The target is a GIY-YIG domain-containing protein from the bacterial candidate phyla, and the chain used here may be a single domain of it.

Target sequence: MYYVYILFSKKDGNLYIGYTNDLKRRLREHKSGQSIATRNRLPLLLIHYESYLKWSDAKRREKFLKGGKGRAEFKIQLQDILRELGYKHL

The site combines helices, strands and loops, with positive charges beside a hydrophobic patch. The binder is a nanobody, numbered sequentially rather than by an antibody scheme.

Starting nanobody: QVQLVESGGGLVQPGGSLRLSCAASGFLFSIYEMNWVRQPPGKGLEWVSDIMPLIGDQTYADSVEGRFTIIRDNDKKMVYLQMTSLKTEDTAVYYCARGAFRGAPRGGTGGLDYEGQGTQVTVSS

Here is the predicted structure of the unmutated complex.
Amino acid sequence: MYYVYILFSKKDGNLYIGYTNDLKRRLREHKSGQSIATRNRLPLLLIHYESYLKWSDAKRREKFLKGGKGRAEFKIQLQDILRELGYKHL
Amino acid sequence: QVQLVESGGGLVQPGGSLRLSCAASGFLFSIYEMNWVRQPPGKGLEWVSDIMPLIGDQTYADSVEGRFTIIRDNDKKMVYLQMTSLKTEDTAVYYCARGAFRGAPRGGTGGLDYEGQGTQVTVSS
Repeated sequence: MYYVYILFSKKDGNLYIGYTNDLKRRLREHKSGQSIATRNRLPLLLIHYESYLKWSDAKRREKFLKGGKGRAEFKIQLQDILRELGYKHL
Repeated sequence: QVQLVESGGGLVQPGGSLRLSCAASGFLFSIYEMNWVRQPPGKGLEWVSDIMPLIGDQTYADSVEGRFTIIRDNDKKMVYLQMTSLKTEDTAVYYCARGAFRGAPRGGTGGLDYEGQGTQVTVSS
């Protein structure tokens, strides 16, 4: 299984979109500050994940969500949690 | 407002079992990591266990692994600690704490949200 996930940073009010083949390990790495991409953005909350059988489908999804159309999609899809958390780009 | 209410503590003999409960309210429980932390008599806080949101991954301190089980129920907004094979060293006040990804090494007690008064567990012959 291959995963695409979204973290919310309580420090900066913005999102991180990631991809992994081992979601549990990767989330523990983020929690412990072992990820250079997010260690200065702690604390983080996991707000969404998706699973795919093929890595290329997961990677395509990650790329889409990082783009403008993907951002528009998840703002609608996750509007209630993003509003509750104070996501600054709603 | 955030509330965490621990219960289920008591006096138990070595080798016994006990189940602690934590009732949560005032926040979106399902997106937060939840922790059990304990304070033995005359000592500082000691991390016991955590359970991640959504995926439900659990970790344990080495001293309790294989004896304690953390469980969450998102529908009831409850966290449990099932304790078995209790030892005198397990005597402590047990706290439920809300977490997030903190940047601390596994097993840290810093940066957790403690809102409850704790529940006393006493393991004595």

On the target, one helix presents K24, R28 and K31, while a loop supplies K10. The patch includes target L27, strand residues L44, L45, L46 and Y49, and helical I81 and L85. Every structure and binding effect described here comes from computation, not measurement.

## Round 1

Q: Binder Y32 rests against target L45, and binder A100 grazes target P43, L44 and L45. What follows from Y to N at position 32 with A to G at position 100?

A: Predicted affinity falls, so the starting design remains the running best. The variant cannot be placed reliably on the target. Both substitutions remove nonpolar surface near target L45, which may explain the loss, though their effects cannot be separated.

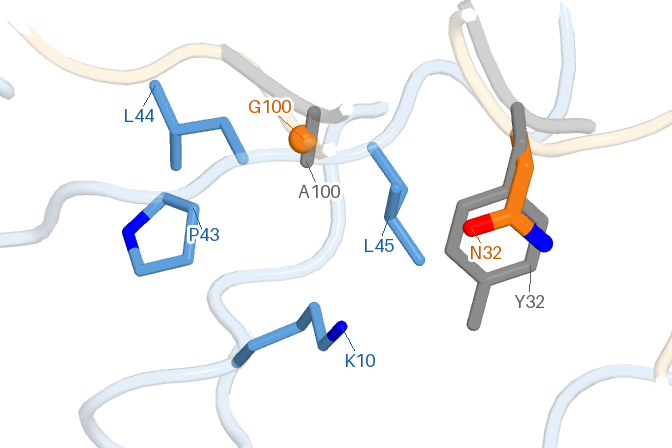
Y to N at position 32 and A to G at position 100, with old side chains gray, new ones orange, and target K10, P43, L44 and L45 blue. These views use one predicted model apiece and draw its polar contacts as dashes; the text counts only contacts that most of the models share.

## Round 2

Q: Binder R102 makes only glancing contact with target K31, L42 and P43. How does R to N at position 102 fare?

A: Predicted affinity is essentially unchanged, and the substitution is not kept. Asparagine skims the same residues, while binder F101 loses contact with target H30. Arginine's charge appears to contribute little here.

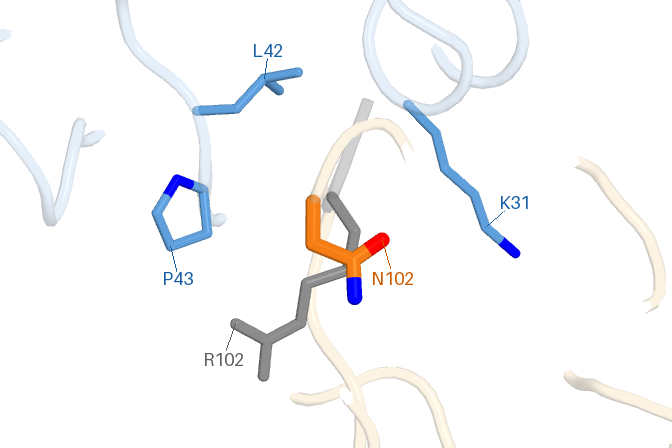
R to N at position 102, beside target K31, L42 and P43.

## Round 3

Q: With binder R102 still at the fringe of target K31, L42 and P43, what does R to L at position 102 do?

A: Leucine is disfavored by the calculation, and arginine stays. No dependable binding geometry emerges. Since asparagine is tolerated, this position may suit a polar side chain better than a bulky hydrophobic one.

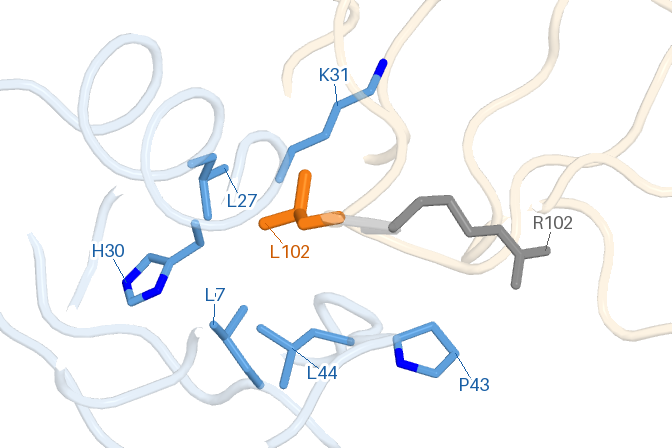
R to L at position 102, overlaid on the earlier design's pose near target K31, P43 and L44.

## Round 4

Q: The backbone of binder G103 forms a hydrogen bond with the backbone of target K31. What is the effect of G to M at position 103?

A: It is predicted to destabilize the complex, so glycine is retained. The variant's contacts are uncertain. Glycine has no side chain and adopts unusual backbone angles, either of which could help the loop approach closely enough for that bond.

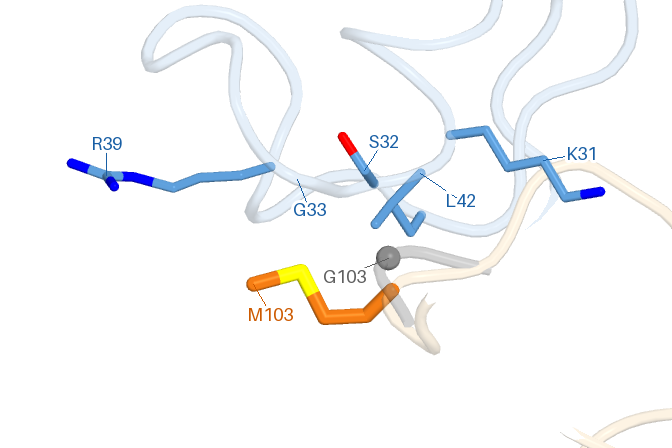
G to M at position 103, near target K31, S32 and G33.

## Round 5

Q: Binder R102 brushes target K31, L42 and P43. What happens with R to S at position 102?

A: Predicted affinity rises, and S102 enters the running best. Serine makes the same faint contacts, so these do not explain the gain. One reading that also fits asparagine and leucine is that a small polar residue sits most comfortably between binder F101 and G103, both of which bond to the target's backbone.

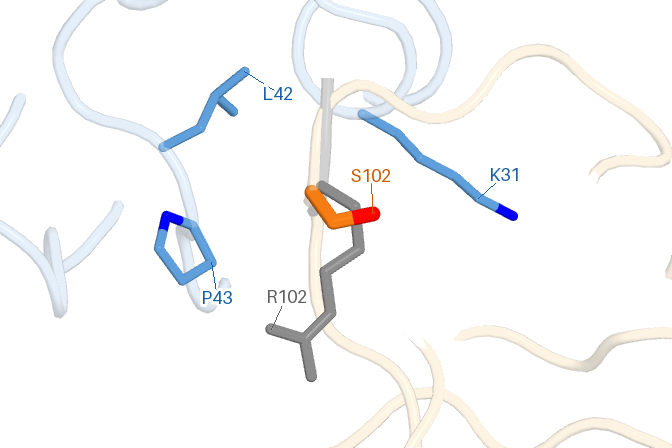
R to S at position 102, with target K31, L42 and P43.

## Round 6

Q: Binder L28 lies against target I81 and E84, while binder E33 touches target K31 and forms a salt bridge with it. How do L to R at position 28 and E to Q at position 33 fare together?

A: Predicted affinity is far lower, and neither is kept. The binding arrangement is unresolved. Neutral glutamine cannot maintain a salt bridge, and arginine brings a charge near hydrophobic target I81, so either could be responsible.

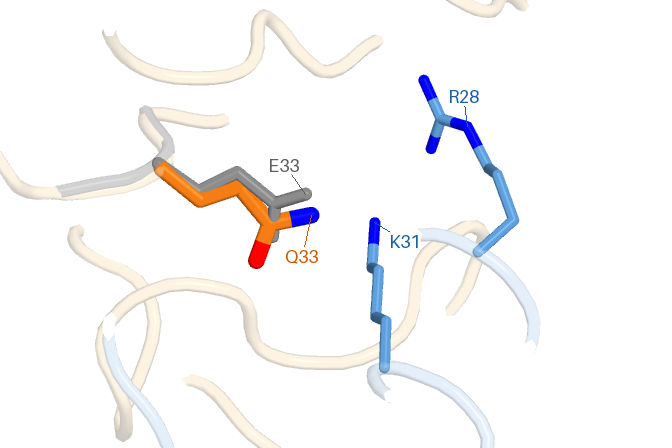
E to Q at position 33, superimposed on the earlier design's pose by target R28 and K31.

## Round 7

Q: Binder Y32 contacts target L45, and binder S102 skims target K31, L42 and P43. What comes of Y to F at position 32 plus S to A at position 102?

A: The calculation strongly disfavors the pair, leaving the running best unchanged. There is no trustworthy model of the new contacts. Each substitution removes just a hydroxyl, suggesting that at least one of these polar groups matters, perhaps for loop shape or solvation.

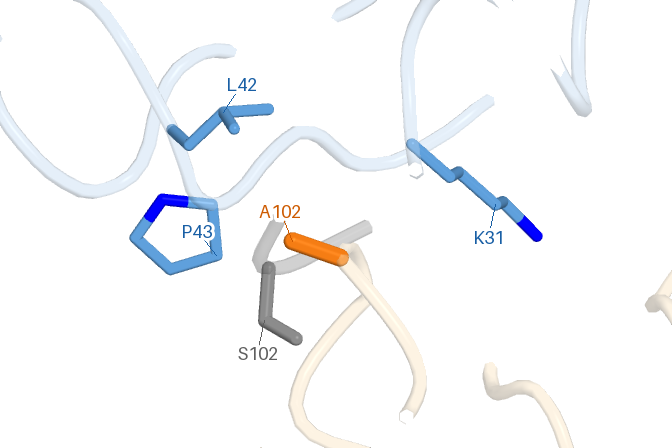
S to A at position 102, next to target K31, L42 and P43.

## Round 8

Q: Binder M52 nestles against target L27 and R28. How does the calculation judge M to D at position 52?

A: Predicted affinity falls sharply, so methionine stays. The variant's placement is uncertain. Although aspartate complements the charge of target R28, it is short and probably cannot replace methionine's nonpolar cover over target L27. Burying its charge may add a further cost.

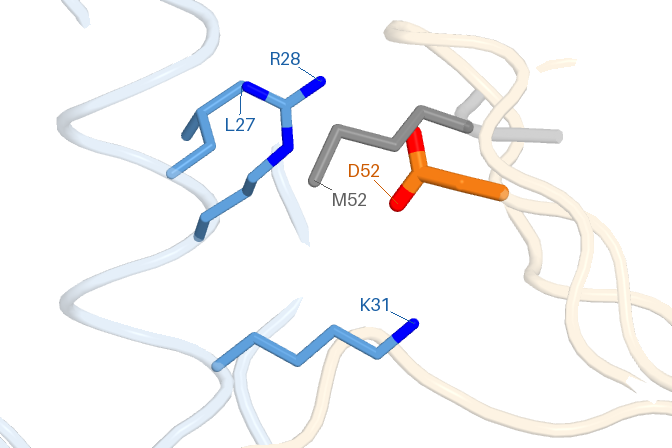
M to D at position 52, facing target L27, R28 and K31.

## Round 9

Q: Binder I31 touches target I81 and L85. Binder F101 sits among target L27, H30, K31 and L44, sharing a backbone hydrogen bond with L44. What results from I to V at position 31 with F to M at position 101?

A: The modelled interface deteriorates, and the pair is set aside. Valine only grazes target L45, L46 and I81. Methionine keeps the backbone bond and meets target K31, L44 and L46, but lacks the contacts with L27 and H30. The aromatic ring plausibly fills this space better, although its loss is not tested alone.

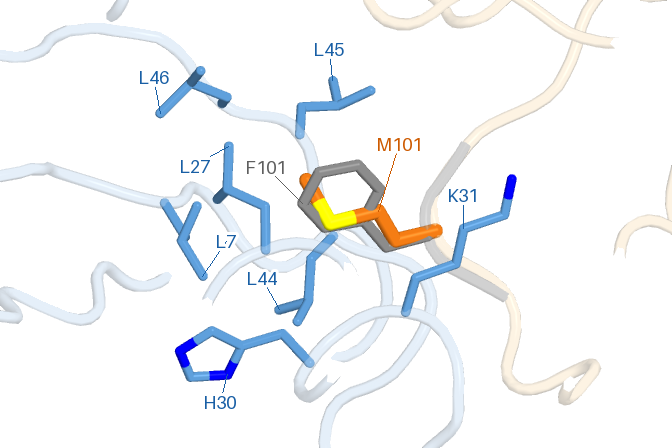
F to M at position 101, among target L27, H30, K31, L44 and L46.

## Round 10

Q: Binder L54 covers target L46, I47 and Y49, and binder F101 lies against target L27, H30, K31 and L44. What about L to G at position 54 with F to Y at position 101?

A: Together they are predicted to destabilize the complex greatly, and both are dropped. No reliable bound structure results. Glycine removes a hydrophobic side chain from the target's strand, while tyrosine adds a hydroxyl in largely nonpolar surroundings. Either might be costly.

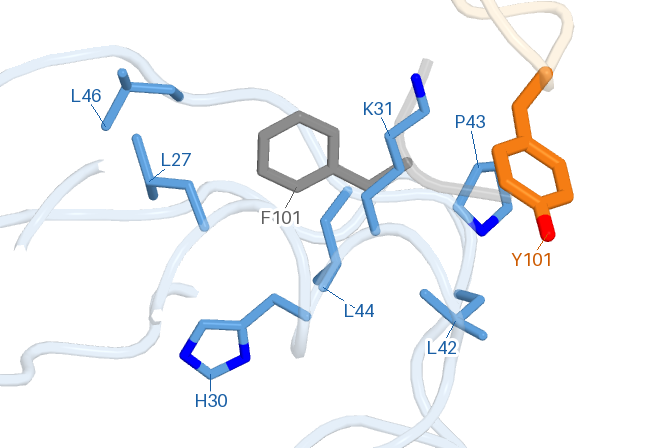
F to Y at position 101, laid over the earlier design's pose with target L27, H30, K31 and L44.

## Round 11

Q: Binder A100 scarcely reaches target P43, L44 and L45. What does A to E at position 100 bring?

A: The modelled interface improves, and E100 joins the running best. Glutamate forms a salt bridge with target K10 and rests against target P43. Its length and negative charge probably let it engage a lysine that alanine cannot.

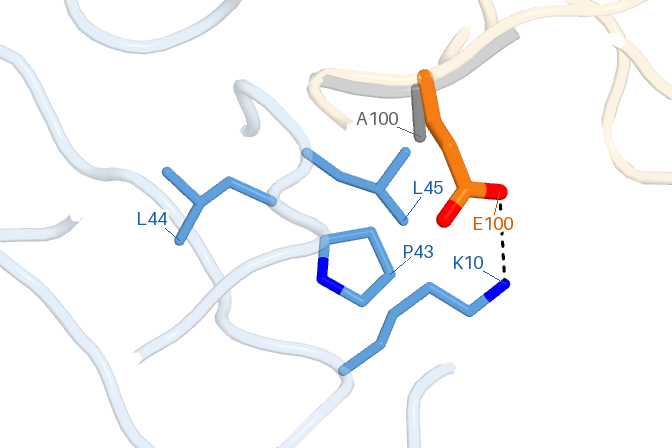
A to E at position 100, near target K10, P43, L44 and L45.

## Round 12

Q: Binder Q58 lightly touches target R28, and binder G108 has no persistent target contact. What follows from Q to K at position 58 with G to S at position 108?

A: Predicted affinity is higher, and both are carried forward. Lysine still only brushes target R28, and serine finds no regular partner. Binder I55 gains contact with target L23, hinting at a subtle shift, but the substituted residues' own contacts do not explain the result.

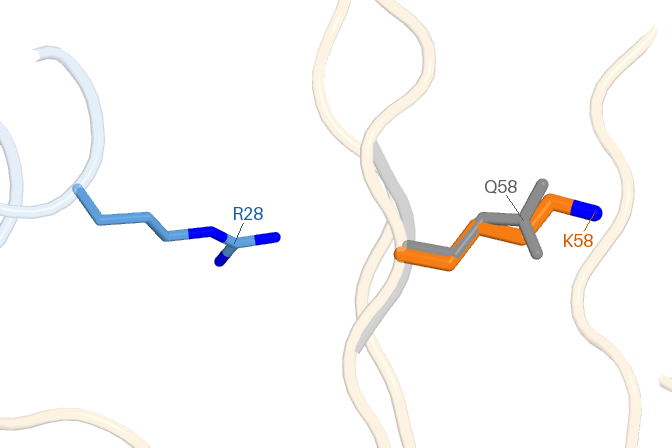
Q to K at position 58, beside target R28.

## Round 13

Q: Binder Y32 meets target L45. Binder D57 lies against target K24, forms salt bridges with K24 and R28, and has a backbone hydrogen bond to R28. How do Y to K at position 32 and D to R at position 57 fare?

A: Predicted affinity falls steeply, and the running best stands. The new contacts cannot be assigned. Arginine would likely repel the basic helix, and lysine replaces a ring with more positive charge, so both may contribute.

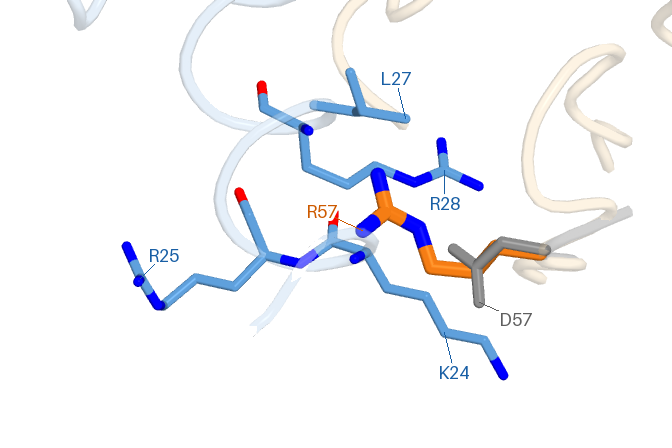
D to R at position 57, overlaid on the earlier design's pose near target K24 and R28.

## Round 14

Q: Binder E33 lies alongside target K31, joined to it by a salt bridge. What is the effect of E to R at position 33?

A: This substitution is heavily disfavored by the calculation, so glutamate remains. The model settles on no convincing arrangement. Charge reversal probably turns attraction to target K31 into repulsion, and here no second substitution clouds the comparison.

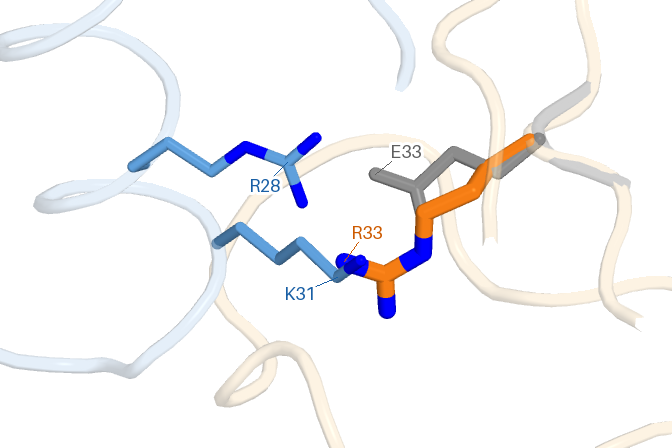
E to R at position 33, placed on the earlier design's pose with target R28 and K31.

## Round 15

Q: In the running best, binder I31 contacts target I81, while binder R106 has no consistent target partner. What happens with I to V at position 31 and R to P at position 106?

A: The pair is predicted to stabilize the complex and becomes part of the running best. Valine skims target L45, L46 and I81, and proline settles against target S32. Binder Y32 gains a hydrogen bond to target K10, although positively charged binder R98 also nears that lysine, and binder I55 loses target L23.

Proline may stiffen the loop while removing a positive charge near a basic surface. Valine also appears in the pair disfavored in round 9, making proline the likelier contributor, but neither is isolated.

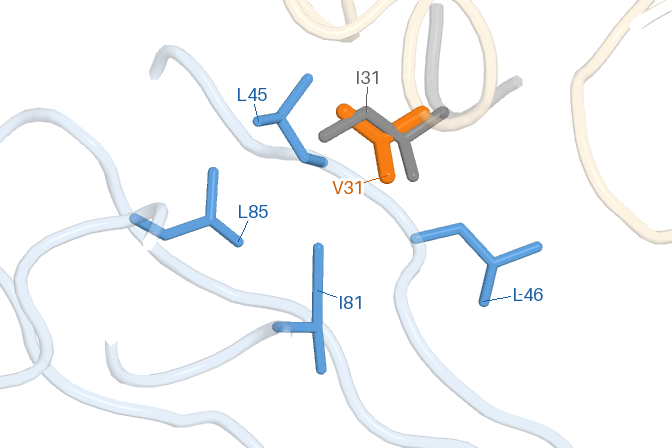
I to V at position 31, with target L45, L46, I81 and L85.

## Round 16

Q: Binder Y32 now bonds to target K10 as well as touching L45, and binder I55 fits against target K24, L27 and Y49. What comes of Y to R at position 32 with I to V at position 55?

A: Predicted affinity is much lower, and neither is adopted. The variant's orientation on the target is unclear. Arginine could repel target K10, and the shorter valine could leave a gap over the hydrophobic patch.

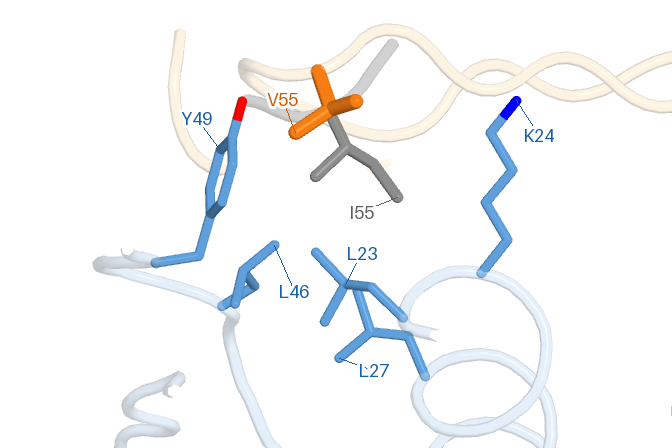
I to V at position 55, superimposed on the earlier design's pose by target K24, L27 and Y49.

## Round 17

Q: Binder D57 touches target K24 and pairs with the charges of K24 and R28, while binder T59 leans on target R28. How does D to A at position 57 with T to D at position 59 compare?

A: The modelled interface deteriorates, so D57 and T59 stay. Alanine still touches target K24, and the new aspartate forms a salt bridge with target R28. Binder I55 regains target L23, but binder D50 loses its bridge to target R28, and binder Y32 its bond to target K10. The relocated acid seems a poor replacement for one that reaches both K24 and R28.

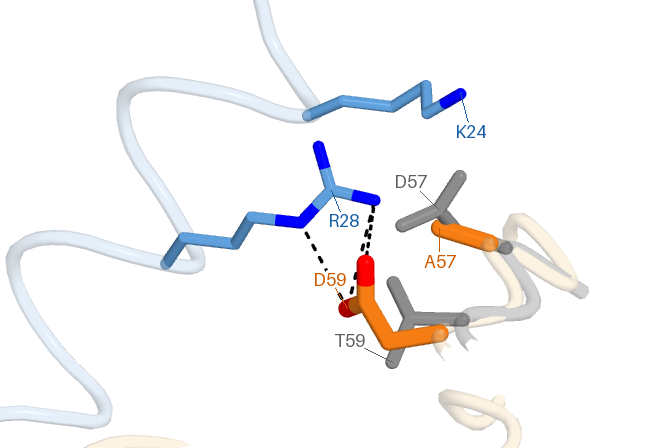
D to A at position 57 and T to D at position 59, facing target K24 and R28.

## Round 18

Q: Binder E100 forms a salt bridge with target K10 and contacts target P43. What does E to I at position 100 do?

A: Predicted affinity falls, and glutamate is kept. Isoleucine lies against target P43 and L45, without the bridge. Elsewhere, binder E33 gains a bridge to target R28, binder R98 is no longer close to target K10, and binder F101 loses target L7. Together with round 11, this suggests that charge pairing is worth more here than added hydrophobic contact.

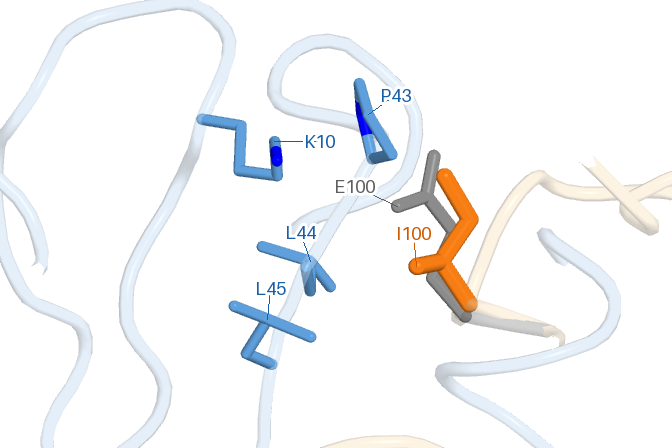
E to I at position 100, beside target K10, P43, L44 and L45.

## The overall best

The design from round 15 is the overall best, with a confidently modelled interface and far higher predicted affinity than the start. It carries V31, K58, E100, S102, P106 and S108.

Final nanobody: QVQLVESGGGLVQPGGSLRLSCAASGFLFSVYEMNWVRQPPGKGLEWVSDIMPLIGDKTYADSVEGRFTIIRDNDKKMVYLQMTSLKTEDTAVYYCARGEFSGAPPGSTGGLDYEGQGTQVTVSS

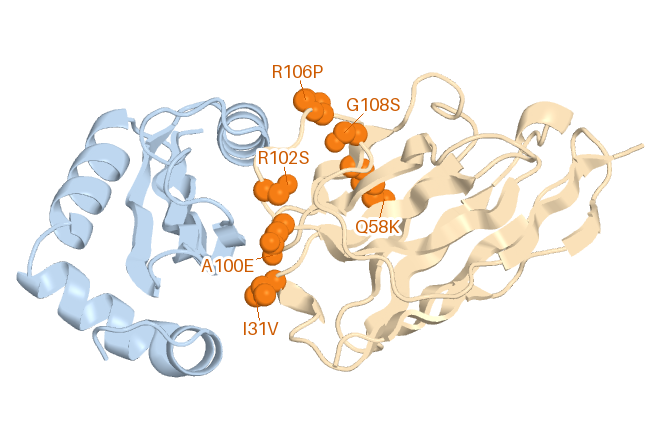
The whole final complex, with the target pale blue, the binder pale orange and side chains that differ from the start as orange spheres.

## What this target wants

The predictions favor acidic side chains placed to meet particular target charges: binder E33 with target K31, binder D50 with target R28 and K31, binder D57 with target K24 and R28, and binder E100 with target K10.

They also favor substantial hydrophobic side chains at binder M52, L54, I55 and F101, covering target L27 and the neighboring strand, with binder Y32 offering a ring to target L45 and a hydrogen bond to K10. Of these, only M52 is tested alone, so the others rest on contacts and paired substitutions. In the binder loop that bonds to the target's backbone, the preference is for small, polar S102 and for G103, probably helped by P106.

The calculations argue against positive charge at binder positions 33 and, less certainly, 32 and 57. They also discourage bulky hydrophobic residues at 102 and 103, and trading the nonpolar contact at 52 for an acid, even on so basic a target.